Minibinder variants against Cutibacterium Cas2

The target is the CRISPR-associated endoribonuclease Cas2 from Cutibacterium.

Target sequence: MSRQPDEMAYLIAYDIVDDRRRDMVAKVLGGYGNRVQYSVFIVVCTKAALLRLRRKLTGVIDCEEDSILVALLGPDGGADLSVDWIGRSRRVFDDAPVIV

Starting binder sequence: SEAVDRAIEAVRRARTPEERGRAIVRLIFEAGASRDRESIQRALRVLREALREAGPEVPRHAMLYIYEHTDSPRIRAYIRRNYGQ

Backbone model:
């Protein structure tokens, strides 16, 4: 079992309506990863850490107004990309599946 | 935003895994730089679909493109270690 493979790269992009909540989301994400655009972070962490991050983000946003896209980029070689959504979508996806 | 809309079109027109990976990351960056909520929401919907439909080579090309366009030492080191940079 390799000591390194349990970290994954996640791309997190968000659309937060309220300025205060948007600053809070950026602060939470800044504790986990690096900002690459105004509303985009890249986070390198374990799947367990991502689950904790997801819980923190869910506690900060307004699920009726705000949206967060979480995309697993790898490195699981031949694995397909996984996409998760937190918050408001055009459909009922507020309890979107956790992608492990 | 015209920049976001052009990036959306690039994702739709991409044919190879390299083109798809590059286009996806460019759309992410344009959406993330935009202040126009309508454009951001369109971009997020396109990204969700494109990332779900991506084949196994698309993530590799996306990560290589991110490497060239990020200042983060941690992310650059991660990509070098895992994607042969």
């Amino acid at each position: 079992m390799s000591r390194q493979p349990d970290e994954m790269a996640y791309l997190i992009a968000y659309d937060i309506v309220d300025d205060r909540r948007r600053d809070m989301v950026a602060k939470v994400l800044g504790g986990y990863g690096n900002r690459v655009q105004y509303s985009v972070f890249i986070v390198v962490c374990t799947k367990a850490a991502l689950l904790r991050l997801r819980r923190k983000l869910t506690g900060v946003i307004d699920c009726e107004e705000d949206s967060i896209l979480v995309a697993l980029l790898g490195p699981d070689g031949g694995a397909d990309l996984s996409v998760d959504w937190i918050g408001r979508s055009r459909r009922v996806f507020d309890d979107a599946p956790v992608i492990v | 935003s015209e920049a976001v809309d052009r990036a959306i079109e690039a994702v739709r027109r991409a044919r190879t895994p390299e083109e798809r990976g590059r286009a996806i990351v460019r759309l992410i960056f344009e959406a993330g730089a935009s202040r126009d909520r309508e454009s951001i929401q369109r971009a997020l919907r396109v990204l969700r679909e494109a990332l779900r439909e991506a084949g196994p080579e698309v993530p590799r090309h996306a990560m290589l493109y991110i490497y060239e366009h990020t200042d983060s030492p941690r992310i650059r080191a991660y990509i070098r270690r895992n994607y042969g940079q």

All structures and outcomes here are computed, so each verdict reflects a predicted interface and not a measurement.

1. R35->K with R37->K is predicted to bind worse than the starting design, which remains the template. Binder R37, on helix 3, forms a salt bridge with target D15, while loop residue R35 has no stable partner. The mutant cannot be placed reliably on the target. Both mutations keep the positive charge, so arginine's reach or hydrogen-bonding geometry may matter, more plausibly at position 37.

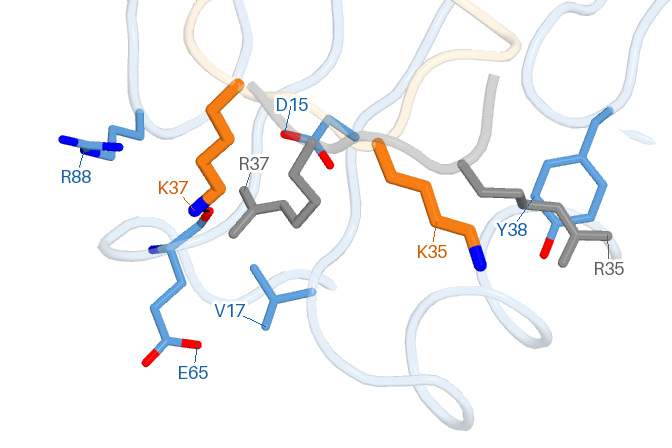
R37->K and R35->K near target D15, V17, Y38 and E65, with old side chains in gray, new ones in orange and target residues in blue. Each close-up shows one of several predicted models, with close polar atoms joined by dashes; a bond that most other predictions lack is treated as absent in the text.

2. With F29->T and I66->V, predicted affinity is lower, and neither mutation is kept. Binder F29, on helix 2, rests against target V36 and Q37, whereas threonine only grazes Q37. On helix 4, V66 still meets target I42, and binder Y65 picks up V36 and Q37. Lost packing at position 29 is a likely cause, though the smaller valine may contribute.

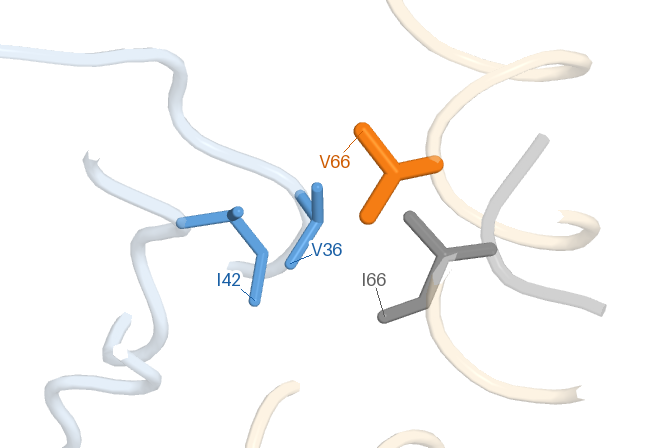
I66->V beside target V36 and I42, with the old binder overlaid on the new pose.

3. F29->M alone is predicted to be neutral. Methionine covers target V36 and Q37 as phenylalanine does, suggesting that this site needs a sizeable hydrophobic side chain but not necessarily a ring. The template keeps F29.

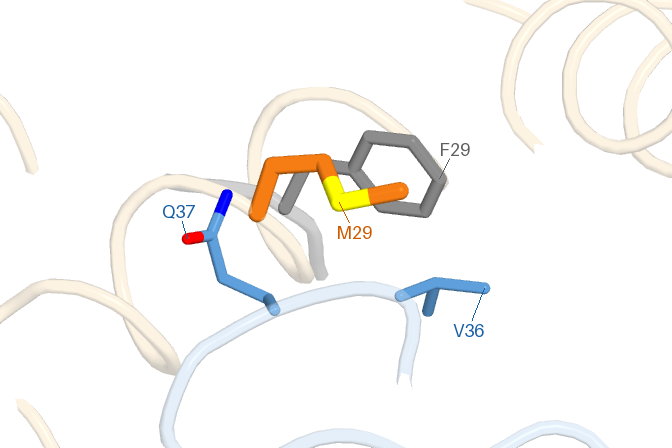
F29->M beside target V36 and Q37.

4. R48->A with Y78->F is predicted to bind far better and becomes the template. On helix 3, binder R48 lies against target V83, W85 and F93, of which alanine retains only W85. On helix 5, F78 keeps the tyrosine's contacts with target A9 and V44 and adds E7 and M8. Removing a bulky charge and a hydroxyl may suit these largely nonpolar patches, but this mutant cannot divide the credit between them.

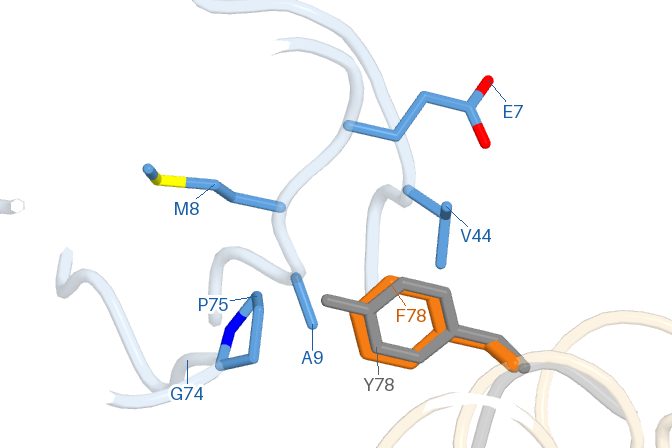
Y78->F among target E7, M8, A9, V44, G74 and P75.

5. The R42->A, L51->M mutant is a poorer predicted binder and is set aside. Both positions are on helix 3, and residue 42 makes no lasting target contact in either form. Binder L51 only skims target L11, A71, L73 and V83, while methionine settles against A71 and V83. These closer contacts do not explain the decline.

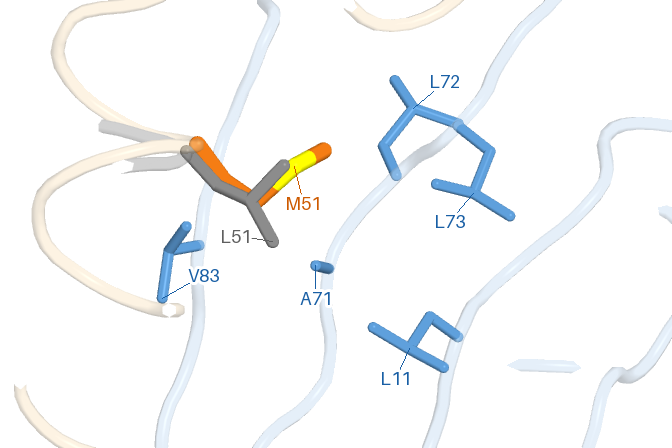
L51->M near target L11, A71, L73 and V83.

6. E49->R with F78->Y is predicted to be deleterious, so the template stands. Binder position 49, on helix 3, has no persistent target partner before or after. The restored Y78 hydrogen bonds to the backbone of target E7 and A9 but loses the packing against M8. Those bonds may not repay the cost of taking a hydroxyl out of water, although the charge reversal could also matter.

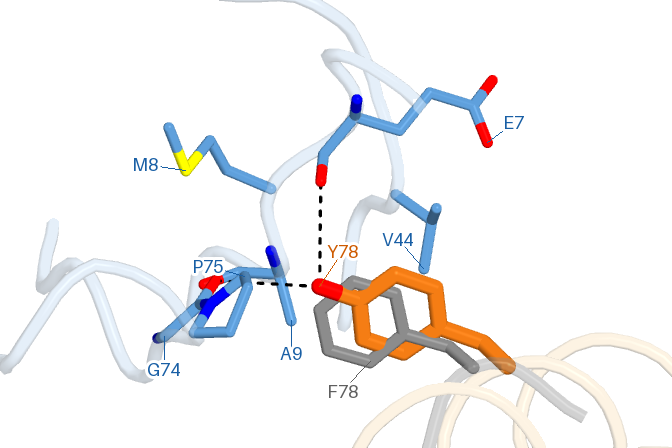
F78->Y with target E7, M8, A9 and V44.

7. A48->L and R52->E together give a much lower predicted affinity and are dropped. Leucine touches target V83 and R91 as well as W85, and E52, also on helix 3, trades packing against target V83 for a salt bridge with R91. Meanwhile binder L44 loses target A13 and Y14. One reading is that extra bulk at position 48 unseats the neighbouring turn of the helix, but the glutamate may share the blame.

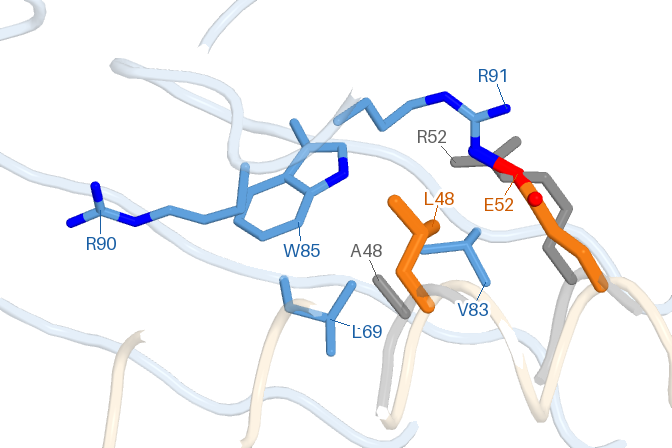
A48->L and R52->E near target V83, W85, R90 and R91.

8. A33->G with E49->S leaves predicted affinity about the same, and the template is unchanged. Binder residue 33, on helix 2, only brushes target Q37 in either form, and residue 49 still has no regular partner. The backbone of binder G32 gains a hydrogen bond to target S39, with no evident net benefit.

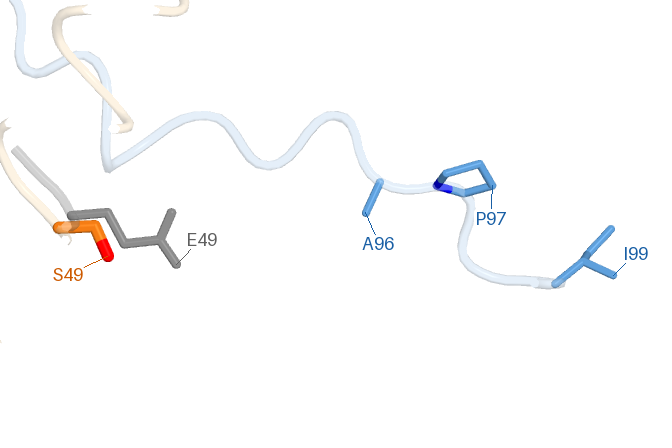
E49->S with target A96, P97 and I99.

9. The mutant carrying R35->P and F78->Y is predicted to bind worse and is not kept. In the current template, binder R35 leans on target Y38, a contact that proline gives up. Y78 holds target A9 and V44 but not E7 or M8. This again fits a preference for phenylalanine at 78, though the altered loop could also account for the result.

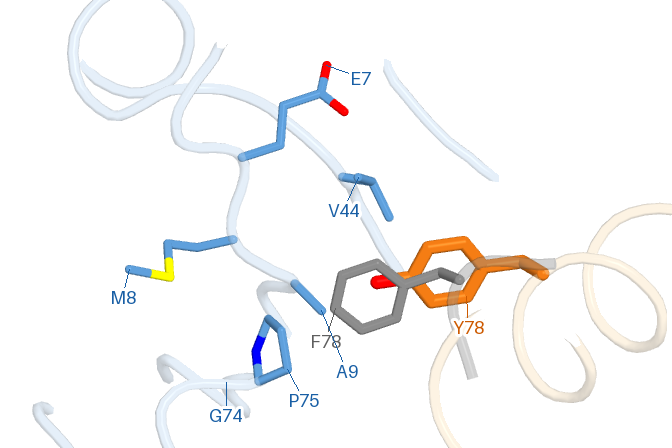
F78->Y near target E7, M8, A9, V44 and P75.

10. L44->K with R52->E makes a far poorer predicted binder, and both are discarded. Binder L44, on helix 3, nestles among target A13, Y14, L69 and W85. Lysine keeps only W85 and hydrogen bonds to target S67, while E52 loses the contact with target V83. The binder shifts, and its A48 comes away from W85. A charge in this hydrophobic site is a plausible cause, but its effect is not separated from that of R52->E.

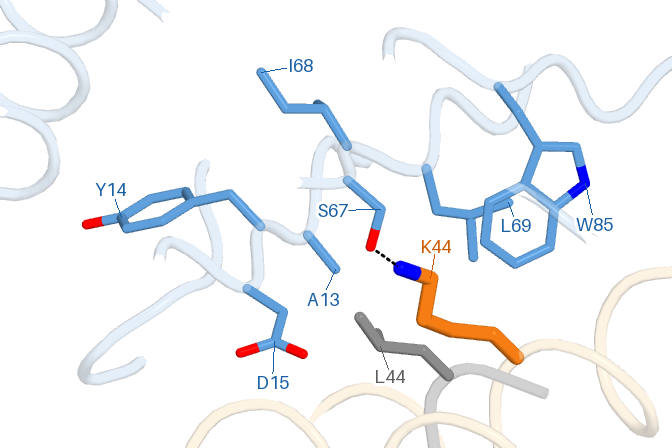
L44->K among target A13, Y14, S67, L69 and W85.

11. R37->F with A48->V is predicted to be strongly deleterious, leaving the template as it is. Binder R37 pairs with target D15 and touches V17, and A48 sits against target W85. The mutant has no dependable modelled placement, so its contacts are unknown. Phenylalanine cannot form the salt bridge, and branched valine may crowd W85, so either mutation could be responsible.

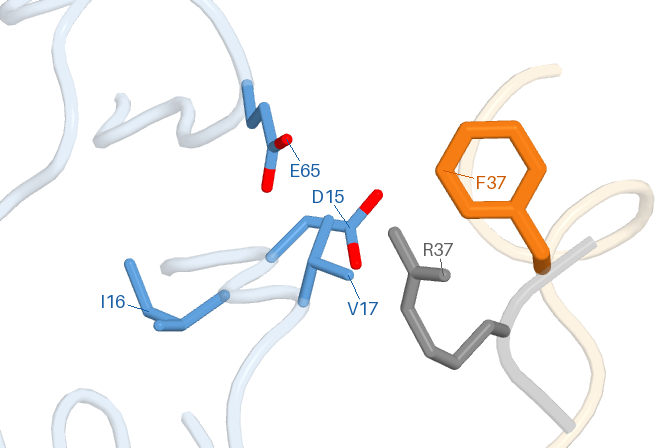
R37->F near target D15, I16, V17 and E65.

12. P59->M is predicted to be beneficial and joins the template. On helix 4, proline touches target L81, whereas methionine reaches L73 and G78. New backbone-to-backbone hydrogen bonds link binder R52 to target D80, and binder A54 and G55 to target G78, although binder I28 loses target V40. The gain belongs to this single mutation, perhaps because a flexible hydrophobic side chain lets the neighbouring backbones fit together more closely.

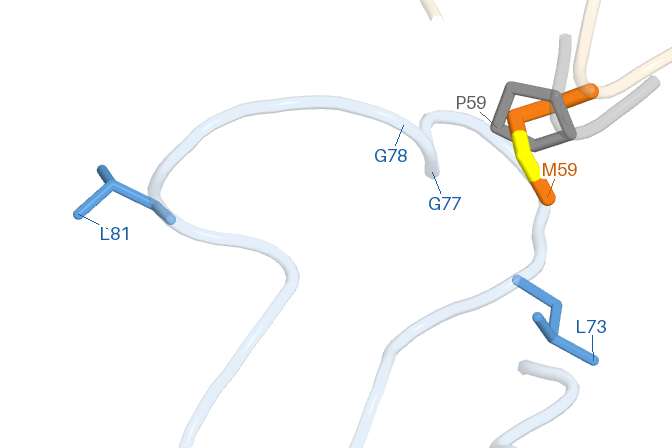
P59->M with target L73, G77, G78 and L81.

13. For F29->S with L44->K, predicted affinity is far lower, and neither is carried forward. In the template, binder F29 covers target V36 and Q37, and L44 meets target A13, Y14 and W85. No trustworthy arrangement of the mutant complex emerges. Both mutations replace hydrophobic side chains with polar ones, so lost packing is a reasonable inference, in line with mutants 2 and 10.

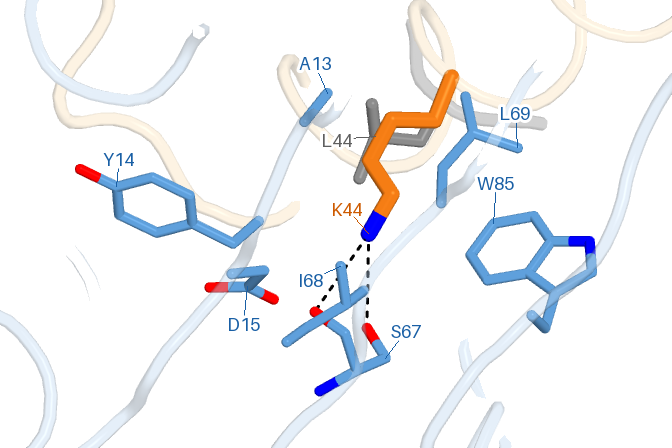
L44->K near target A13, Y14, D15, L69 and W85.

14. Q41->D with Y83->L is predicted to bind about as well as the template, which is retained. Binder Q41, on helix 3, hydrogen bonds to target D15 and touches R90. Aspartate puts a like charge beside D15 but forms a salt bridge with R90, and these effects may cancel. On helix 5, Y83 has only glancing contact with target L73, G74 and P75, so little seems lost when leucine fails to engage them.

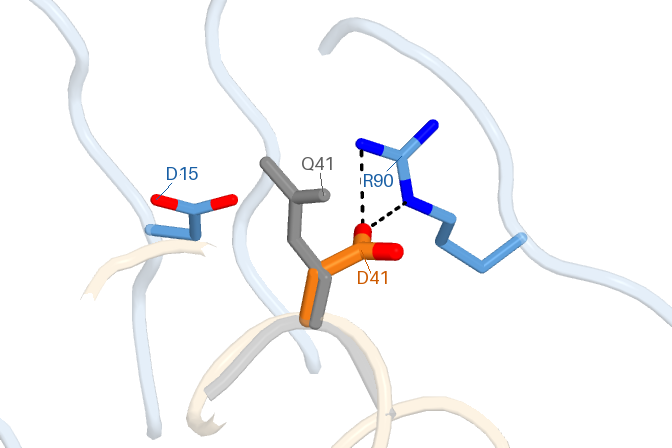
Q41->D with target D15 and R90.

15. R52->V makes no appreciable difference to predicted affinity and is not adopted. Valine preserves the packing against target D80 and V83. It gives up the salt bridge and backbone hydrogen bond to D80, but also removes a positive charge from beside target R91. Either these changes offset each other, or packing is what mainly counts here.

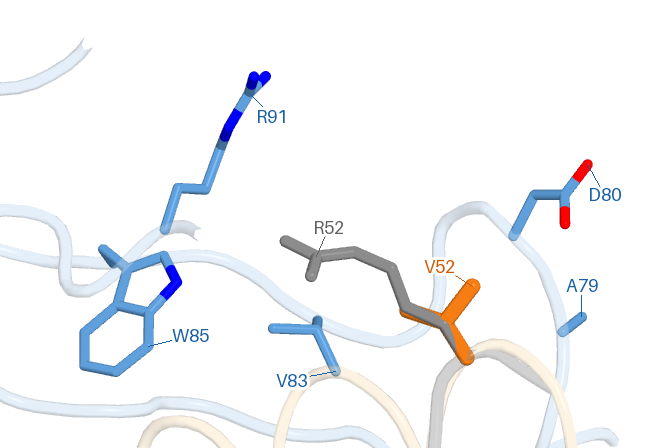
R52->V near target D80, V83, W85 and R91.

16. With I40->K and Y65->T, predicted affinity is higher, and this mutant becomes the template. On helix 3, lysine lies against target D15 as isoleucine does and adds a hydrogen bond to target S39. Binder residue 65, on helix 4, has no sustained contact either way. Elsewhere, binder A33 replaces F29 against target Q37 and L47 regains target L69, while backbone bonds to target Y38 from G32 and to target G78 from A54 disappear. Lysine's polar, positive tip near an acidic residue is the likelier source of the gain, but neither mutation is tested alone.

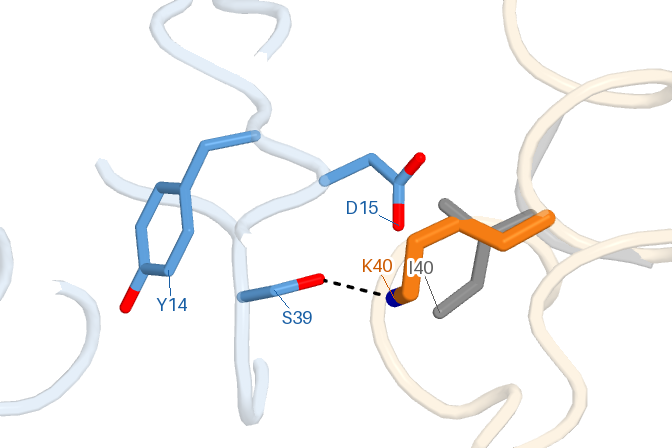
I40->K beside target Y14, D15 and S39.

The best design overall is mutant 16, which carries I40->K, R48->A, P59->M, Y65->T and Y78->F. It is predicted to bind far better than the start, and its interface is modelled with confidence.

Final binder sequence: SEAVDRAIEAVRRARTPEERGRAIVRLIFEAGASRDRESKQRALRVLAEALREAGPEVMRHAMLTIYEHTDSPRIRAFIRRNYGQ

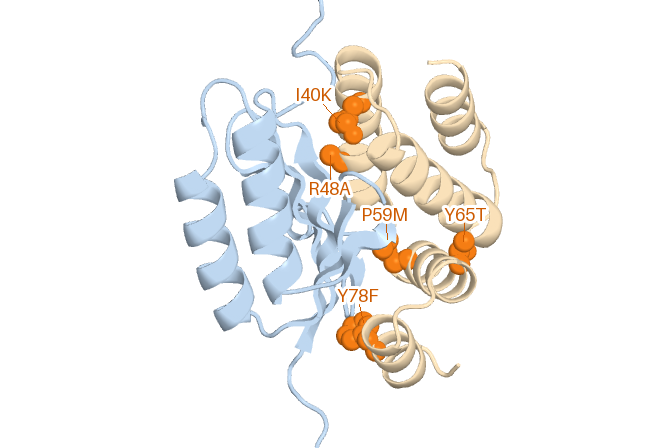
The whole final complex, with the target in pale blue, the binder in pale orange and side chains that differ from the start as orange spheres.

The predictions favor a binder that combines a polar patch around target D15 with broad hydrophobic packing across the target's strands. In the polar patch, binder R37 supplies the salt bridge, Q41 hydrogen bonds to D15, and K40 reaches target S39. For packing, they favor phenylalanine or methionine at binder position 29 against target V36, a small alanine at 48 against W85, methionine at 59 against L73 and G78, and phenylalanine at 78 against M8, A9 and V44. Leucine is also preferred to lysine at 44, although its packing is seen in the earlier templates and is not among the final model's contacts.

Binder positions 33, 41, 49 and 83 tolerate some change, and 52 accepts valine. The predictions argue against replacing R37, and against small polar residues at 29, lysine at 44, larger side chains at 48, glutamate at 52 and tyrosine at 78. These cautions all come from paired mutations, so each is less certain than the predicted benefit of methionine at 59.